Researcher: How does a small protein hold on to a surface that mixes greasy side chains with strand backbone in need of hydrogen bonds? Our target is an alcohol dehydrogenase catalytic domain-containing protein from Trebonia sp., and the binder has 90 residues.

Target: MRAVVHDGRPWSLRVADDWPEPSAGSGQVVVRVLGVGICGSDLALLSGARRAPGYPWVPGHEAFGEVVATGDGVSRDRAGQRVVIEPNYPCLRCPACRSDRTSMCPDRVIVGFTAPGTLAARVAVPAAFAWPVPG

Starting binder: HEESYSSPDLEEVKARASDFLSPEILNLVELQFELFTEPGAKVRYSVRIIEEGEVVTKIFDPLNLETGQIVEVTVIVDRGEIEIHLLLRN

In silico complex, binder last:
């Protein structure tokens, strides 16, 4: 798929045509990206003021799109839904999350900063954090 | 109103936006256009720059939408904070 990738040098960006396609894992959906939001924190990463977890890196924090695949445990009725991707969400796997204290999650997923960003043709996210929107 | 008879190409969009945006932000906008532009696709480019709640530039030709998609990028500048929003629409 196409994605915008950052190689870690300040403002070094390119479109990659052969970026790996995401697959919908258990409890996940794949979203075809129809809109992207980039904020000051993304710009700090691109300028070199903040480092990504690894390089090359796909930036992009917020997204809107359409569900095109559903993983195990996700209703097939989610396919075709217009969704907004939650840009910052609890990991759902740590002790705090397992005890229903998700606000205390030390391992929050932050799209574009701890997990691959939204400047790509498609992104995979937990179905719970792809919020259906009208229209 | 001079845009009612033709749409700007990507180079024209970049040239008109360069008075408002740094070269780094312009490159990011260009890469977003490239990301969503299929080879041989009929795509119209739109850039809207909003500074302190005021539209300071708009590069858009909605009257010439015969076929294809619009890739619209909105750059919002508010008290030195920059947000960039891309939307695909038809």
């Amino acid at each position: 798929m196409r994605a915008v990738v950052h190689d870690g040098r300040p403002w070094s960006l390119r479109v990659a045509d052969d970026w790996p396609e995401p697959s919908a894992g258990s409890g996940q959906v794949v979203v075809r990206v129809l809109g992207v939001g980039i904020c000051g924190s993304d710009l700090a990463l691109l300028s070199g003021a903040r480092r990504a977890p690894g390089y090359p890196w796909v930036p992009g924090h917020e997204a809107f799109g359409e569900v095109v695949a559903t993983g195990d445990g996700v209703s097939r009725d989610r396919a075709g839904q217009r969704v907004v991707i939650e840009p910052n969400y609890p990991c759902l796997r740590c002790p705090a999350c397992r005890s229903d204290r998700t606000s205390m999650c030390p391992d929050r997923v932050i799209v574009g900063f701890t997990a691959p960003g939204t400047l790509a043709a498609r992104v995979a996210v937990p179905a719970a954090f792809a919020w259906p929107v009208p229209g | 109103h001079e845009e009612s008879y033709s749409s700007p190409d990507l180079e024209e969009v970049k040239a008109r936006a360069s008075d408002f945006l740094s070269p780094e932000i312009l490159n990011l906008v260009e890469l977003q256009f490239e990301l969503f532009t299929e080879p041989g696709a009929k795509v119209r480019y739109s850039v809207r720059i909003i500074e302190e709640g005021e539209v300071v530039t708009k590069i858009f030709d909605p009257l010439n939408l015969e076929t294809g998609q619009i890739v619209e990028v909105t750059v919002i500048v508010d008290r030195g904070e920059i947000e960039i929003h891309l939307l695909l629409r038809n």

Modeller: The binder lays its second helix across the hydrophobic patch and pairs its fifth strand with the target's backbone. All structures and binding effects here are computed, not measured. Each mutant is compared with the template, the best design so far, and mutations are always in the binder.

Researcher: Strand residues Ile82 and Leu87 touch the target's Leu43 and Phe64, respectively. Could isoleucine 82 to valine with leucine 87 to isoleucine weaken binding?

Modeller: Yes, the prediction is weaker. Ile87 still meets Phe64, but Val82 only grazes Leu43, and binder Leu28 loses the target's Ile38. Looser packing may contribute, though neither mutation is isolated.

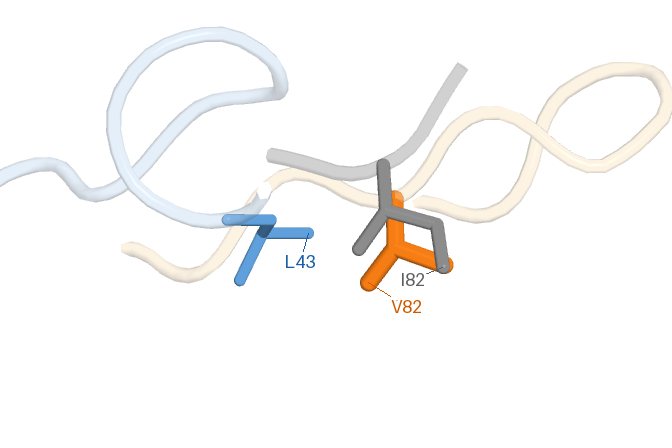
Isoleucine 82 to valine near Leu43, with the old side chain gray, the new one orange and target residues blue. Only one of the repeated predictions is pictured each time, with dashes for its possible hydrogen bonds; the text counts only contacts that most of the models share.

Researcher: Helix residue Leu35 nestles among the target's Arg2, Ala3, Val4, Leu119 and Ala120, while loop residue Glu38 has no steady contact. Does leucine 35 to tyrosine with glutamate 38 to methionine bind more strongly?

Modeller: No, it is predicted to be far weaker, with no reliable pose. The pocket probably cannot fit tyrosine's ring.

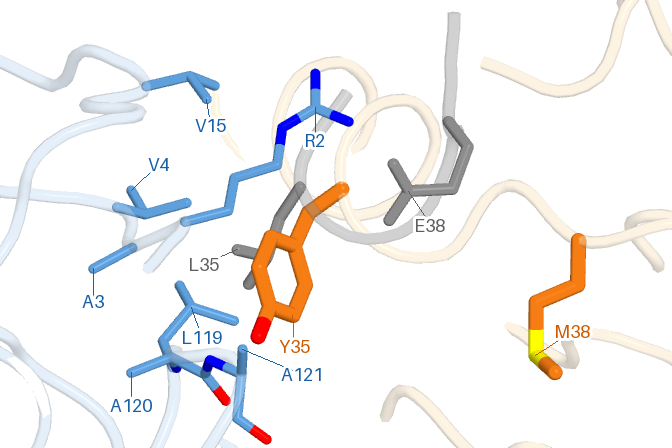
Leucine 35 to tyrosine and glutamate 38 to methionine, with target Arg2, Val4 and Leu119.

Researcher: How does glutamate 54 to aspartate with lysine 58 to valine compare? Neither position, in a loop and the third strand, steadily touches the target.

Modeller: It outperforms the template in the prediction and replaces it. Both positions remain out of contact. Binder Leu86 gains the target's Val36, while Leu28 and Phe36 lose their hold on its Leu46 and Val33. That doesn't explain the improvement.

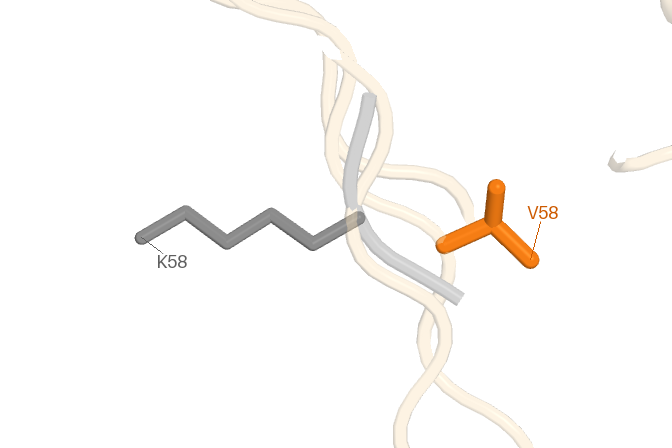
Lysine 58 to valine, with the old binder laid onto the new pose and no target residue close enough to draw.

Researcher: Helix residue Leu31 rests on the target's Val4, Leu13, Arg14 and Val15, and loop residue Pro39 grazes its Arg2. Could leucine 31 to tyrosine with proline 39 to serine weaken binding?

Modeller: Yes, the predicted loss is large, and no dependable pose emerges. Tyrosine may crowd a patch that suits leucine, though serine could also loosen the loop.

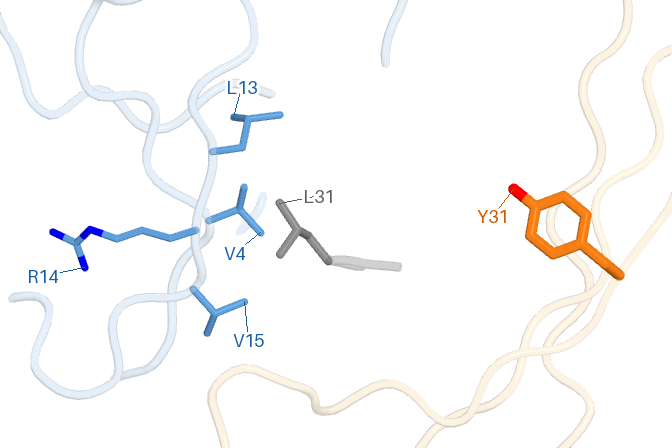
Leucine 31 to tyrosine, laid onto the earlier pose, with target Val4, Leu13, Arg14 and Val15.

Researcher: Helix residue Gln32 meets the target's Leu119, and loop residue Lys42 has no steady partner. Is glutamine 32 to methionine with lysine 42 to glutamate stronger?

Modeller: Yes, it is predicted stronger and becomes the template. Met32 keeps Leu119 and Glu42 stays clear, though binder Leu31 loses the target's Val4. A flexible nonpolar chain plausibly suits this greasy spot better than an amide, but the credit may be shared.

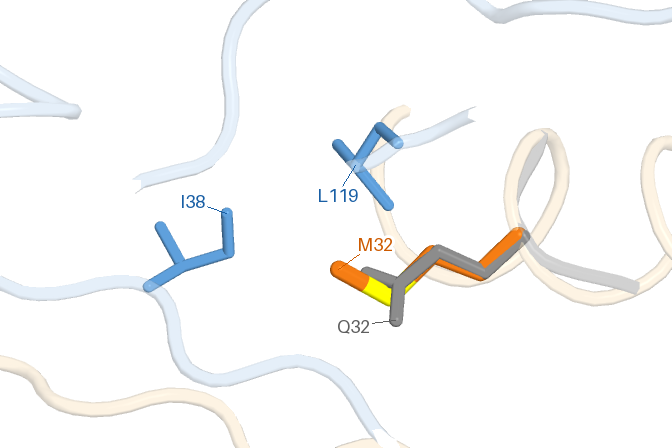
Glutamine 32 to methionine beside target Ile38 and Leu119.

Researcher: Strand residue Ile84 touches the target's Ile38 and pairs with its backbone, while Arg89 brushes its Leu34. How does isoleucine 84 to serine with arginine 89 to tyrosine compare?

Modeller: Its predicted affinity falls far short. The pose shifts: Ser84 meets the target's Cys39 and hydrogen-bonds to its Glu62, and Tyr89 has no steady contact. Binder Glu72 displaces Leu86 as backbone partner of the target's Val36. Losing a hydrophobic anchor may let the strand slip.

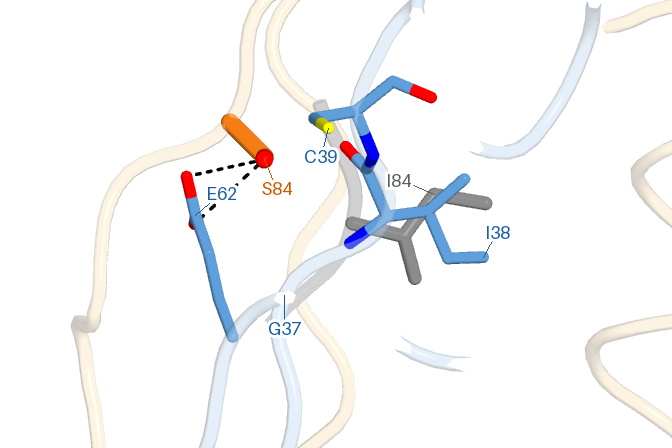
Isoleucine 84 to serine, with the old binder laid onto the new pose, near target Ile38, Cys39 and Glu62.

Researcher: Ile82 leans on the target's Leu43, and terminal Asn90 hydrogen-bonds to its Arg32. Could isoleucine 82 to threonine with asparagine 90 to aspartate weaken binding?

Modeller: Unlikely; the prediction is stronger, and this becomes the template. Thr82 keeps Leu43, Asp90 has no steady partner, and binder Leu28 gains the target's Leu13 while Leu86 loses side-chain contact with its Val36. The contacts offer no clear reason, especially as similarly sized valine appeared in a weaker mutant.

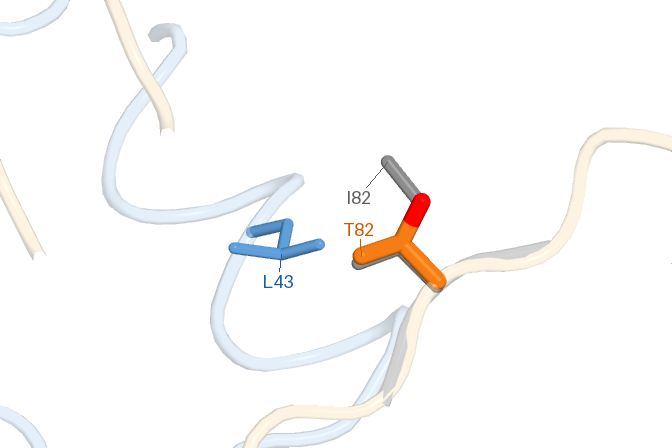
Isoleucine 82 to threonine beside target Leu43.

Researcher: Helix residue Glu34 touches the target's Val15 and bonds through its backbone to Arg2. Strand residue Leu88 touches and pairs with the target's Leu34. Is glutamate 34 to tyrosine with leucine 88 to alanine stronger?

Modeller: No, it is predicted weaker, although those contacts persist. Alanine may bury less surface, or losing negative charge near Arg2 may matter.

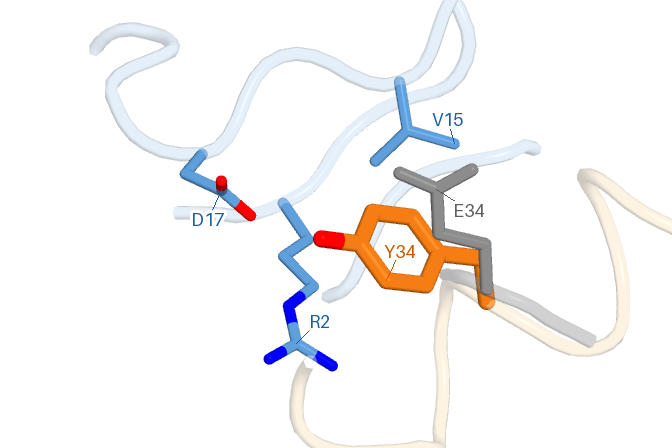
Glutamate 34 to tyrosine with target Arg2, Val15 and Asp17.

Researcher: In the helix, Leu28 touches the target's Leu13, and Phe36 skims its Val33, Ala120 and Ala121. How does leucine 28 to proline with phenylalanine 36 to methionine compare?

Modeller: It falls far short in the prediction, with no trustworthy pose. Proline lacks a backbone hydrogen-bond donor and probably disrupts the helix.

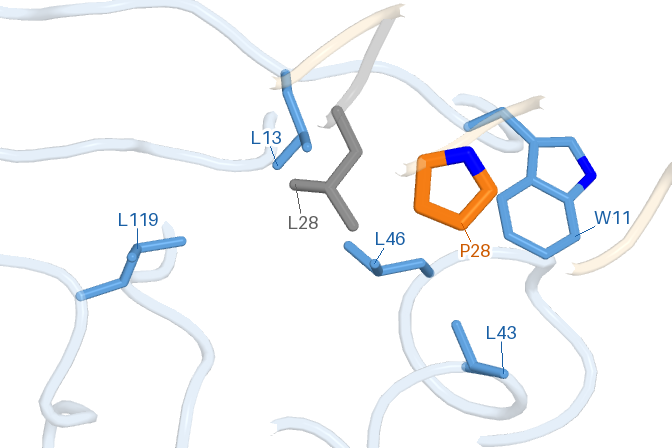
Leucine 28 to proline among target Trp11, Leu13, Leu43, Leu46 and Leu119.

Researcher: Like Glu34, loop residue Thr37 bonds through its backbone to the target's Arg2. Could glutamate 34 to valine with threonine 37 to tryptophan weaken binding?

Modeller: Yes, predicted binding drops sharply and the pose is uncertain. Valine is a poor helix former and tryptophan is bulky, so either could disturb the turn holding Arg2.

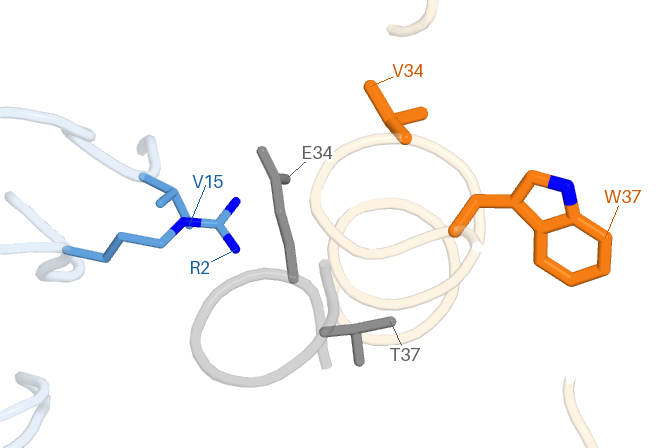
Glutamate 34 to valine and threonine 37 to tryptophan, laid onto the earlier pose, with target Arg2 and Val15.

Researcher: Helix residue Glu24 lies against the target's Trp11, and Leu35 fills its pocket. Is glutamate 24 to aspartate with leucine 35 to isoleucine stronger?

Modeller: No, it is predicted equivalent, so the template stays. Asp24 adds a hydrogen bond to Trp11, and Ile35 touches the target's Ala3, Val4, Val15 and Leu119. The pocket seems to accept another aliphatic chain of leucine's size.

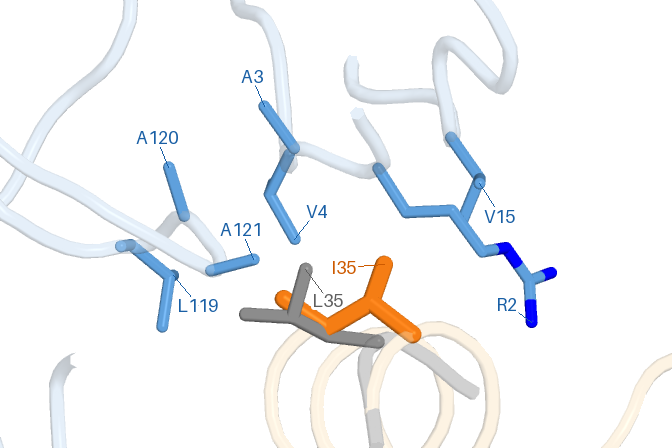
Leucine 35 to isoleucine among target Ala3, Val4, Val15 and Leu119.

Researcher: On the strand, His85 brushes the target's Val36 and Gly37, and Leu87 touches its Phe64. How does histidine 85 to tryptophan with leucine 87 to arginine compare?

Modeller: It closely matches the template in the prediction and is not kept. Trp85 rests on Gly37 and Arg87 on Phe64. This side of the strand appears to have room to spare.

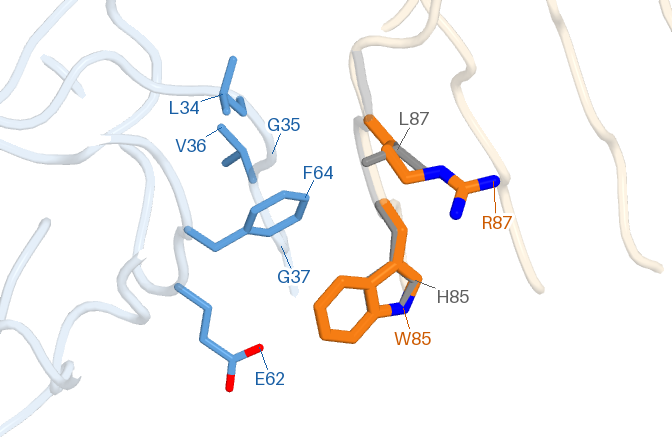
Histidine 85 to tryptophan and leucine 87 to arginine near target Gly37 and Phe64.

Researcher: Phe36 and Pro39 only skim the target, near its Val33 and Arg2. Could phenylalanine 36 to tryptophan with proline 39 to tyrosine weaken binding?

Modeller: Yes, that is the prediction. Trp36 reaches Val33, and Tyr39 meets Arg2 and hydrogen-bonds to the target's Asp17, but binder Leu35 loses the target's Val4. The added bulk may unseat Leu35.

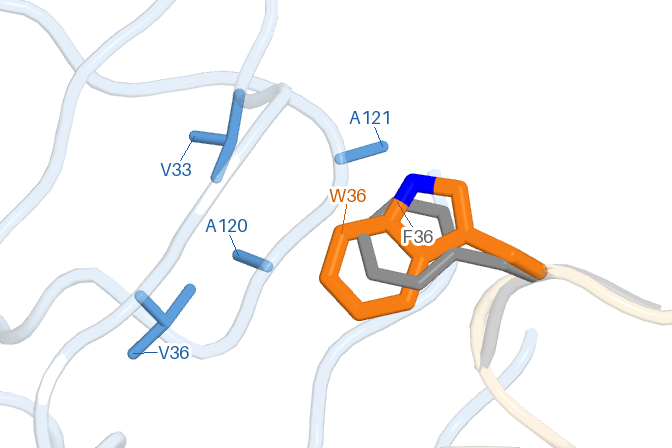
Phenylalanine 36 to tryptophan near target Val33, Val36, Ala120 and Ala121.

Researcher: Thr37 bonds to the target's Arg2, which Glu38 just brushes. Is threonine 37 to isoleucine with glutamate 38 to glycine stronger?

Modeller: No, predicted affinity is equivalent, and the template stands. Both contacts survive, presumably because a backbone bond does not need threonine's hydroxyl.

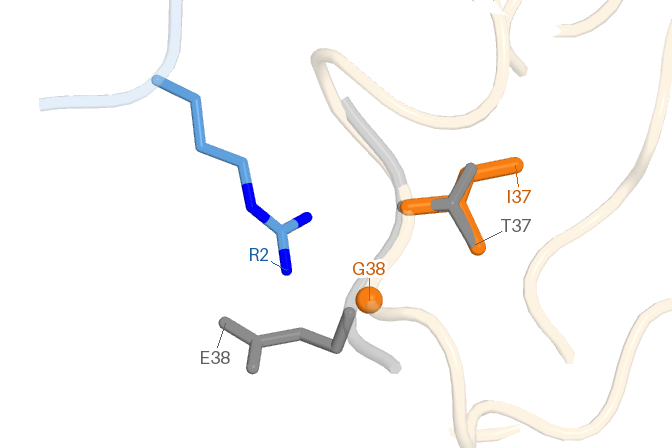
Threonine 37 to isoleucine and glutamate 38 to glycine beside target Arg2.

Researcher: Leu28 touches the target's Leu13, and Leu35 sits by its Val4 and Leu119. How does leucine 28 to glutamate with leucine 35 to glutamate compare?

Modeller: It is predicted to fall far short. Glu28 keeps Leu13, while Glu35 loses Leu119 and hydrogen-bonds to the backbone of the target's Ala120 and Ala121. Those bonds probably cannot repay the cost of burying charge.

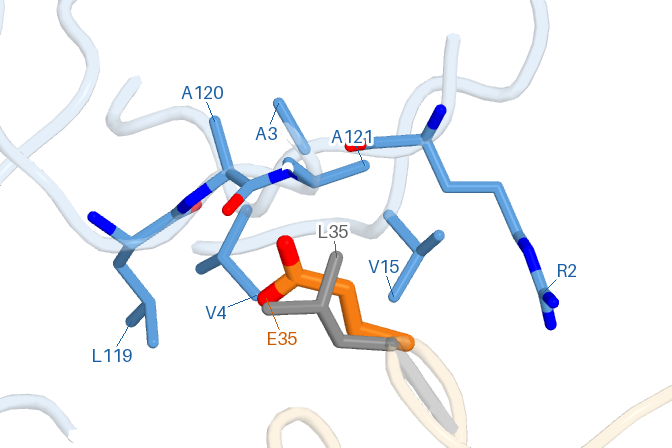
Leucine 35 to glutamate among target Val4, Leu119, Ala120 and Ala121.

Researcher: Strand residue Glu83 grazes the target's Ile38, and Leu87 meets its Phe64. Could glutamate 83 to isoleucine with leucine 87 to tryptophan weaken binding?

Modeller: Unlikely; predicted binding stays similar, and the template is unchanged. Both contacts remain, suggesting that Phe64 accepts varied partners.

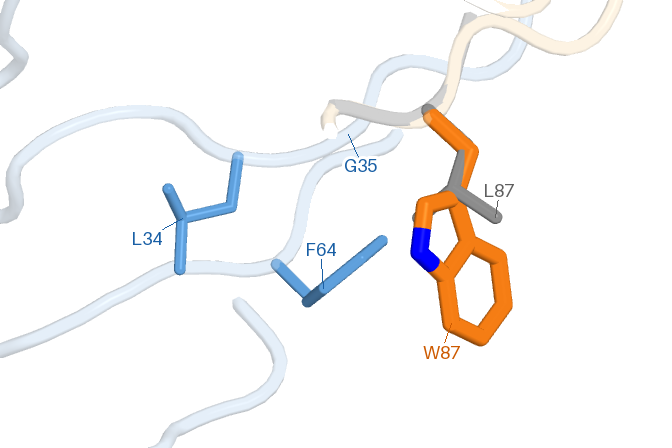
Leucine 87 to tryptophan near target Leu34, Gly35 and Phe64.

Researcher: Met32 touches the target's Ile38 and Leu119, and Pro39 grazes its Arg2. Is methionine 32 to isoleucine with proline 39 to aspartate stronger?

Modeller: No, it is predicted far weaker. Ile32 hardly reaches either partner. Asp39 forms a salt bridge with Arg2 but sits near the target's Asp17. Lost reach and charge repulsion may both contribute.

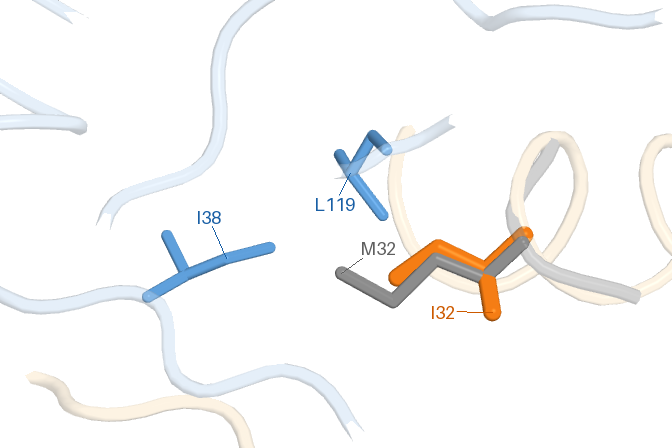
Methionine 32 to isoleucine beside target Ile38 and Leu119.

Researcher: With Pro39 near the target's Arg2 and Ile84 against its Ile38, how does proline 39 to isoleucine with isoleucine 84 to leucine compare?

Modeller: It matches closely in the prediction and is not adopted. Ile39 only brushes Arg2, while Leu84 keeps the backbone pairing and touches the target's Ile38 and Leu43. Leucine seems to preserve the hydrophobic anchor.

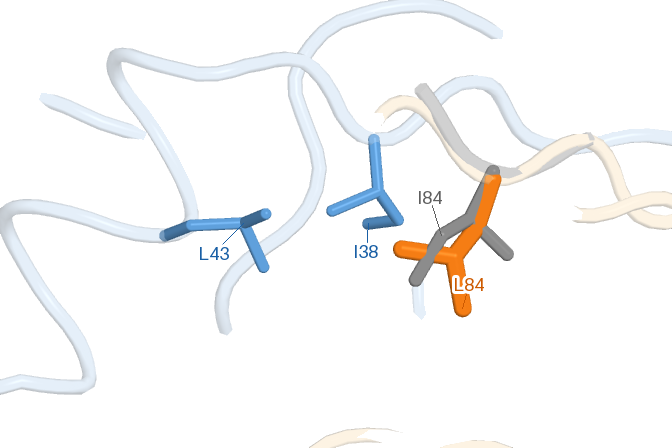
Isoleucine 84 to leucine with target Ile38 and Leu43.

Researcher: Loop residue Asp9 has no steady contact, and Glu24 touches the target's Trp11. Could aspartate 9 to asparagine with glutamate 24 to proline weaken binding?

Modeller: Unlikely; the prediction is similar, so the template stays. Asn9 remains clear and Pro24 meets Trp11. Proline is probably tolerated because this is the start of the helix.

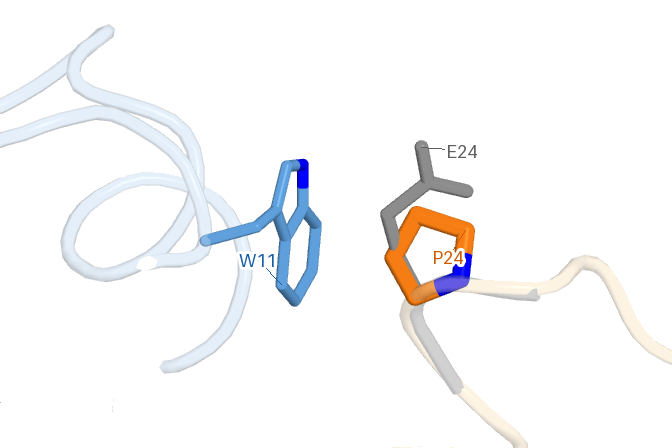
Glutamate 24 to proline beside target Trp11.

Researcher: Which design is best overall?

Modeller: The template carrying Met32, Glu42, Asp54, Val58, Thr82 and Asp90. It is predicted to bind far better than the start, with a confidently modelled interface.

Its sequence: HEESYSSPDLEEVKARASDFLSPEILNLVELMFELFTEPGAEVRYSVRIIEEGDVVTVIFDPLNLETGQIVEVTVIVDRGETEIHLLLRD

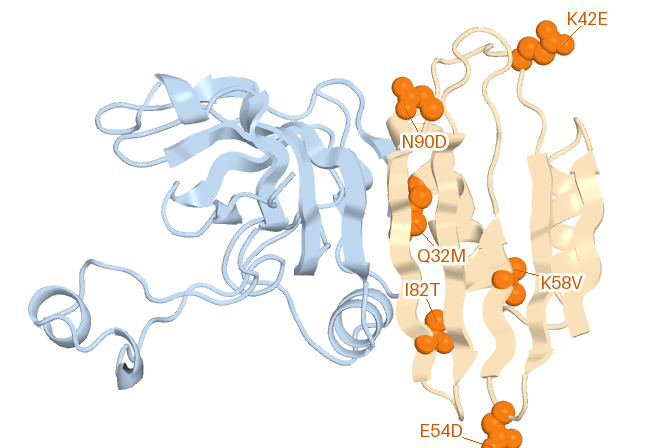
The final complex, with the target pale blue, the binder pale orange and side chains that differ from the start as orange spheres.

Researcher: What does this target want from a binder?

Modeller: The predictions favor an unbroken helix with a nonpolar face: binder Ile25 against the target's Trp11 and Leu43, leucines at 28 and 31 by its Leu13, methionine at 32 reaching its Ile38 and Leu119, and leucine or isoleucine at 35. The backbone at binder positions 34 and 37 holds the target's Arg2.

They also favor strand pairing from binder positions 84, 86 and 88 to the target's Ile38, Val36 and Leu34, with isoleucine or leucine at 84. Binder positions 24, 85 and 87 are permissive. Mutations came in pairs, so individual blame is inferred, but the predictions argue against tyrosine at 31 or 35, charge at 28 or 35, proline within the helix, heavy bulk around the Arg2 turn, and a small polar residue at 84.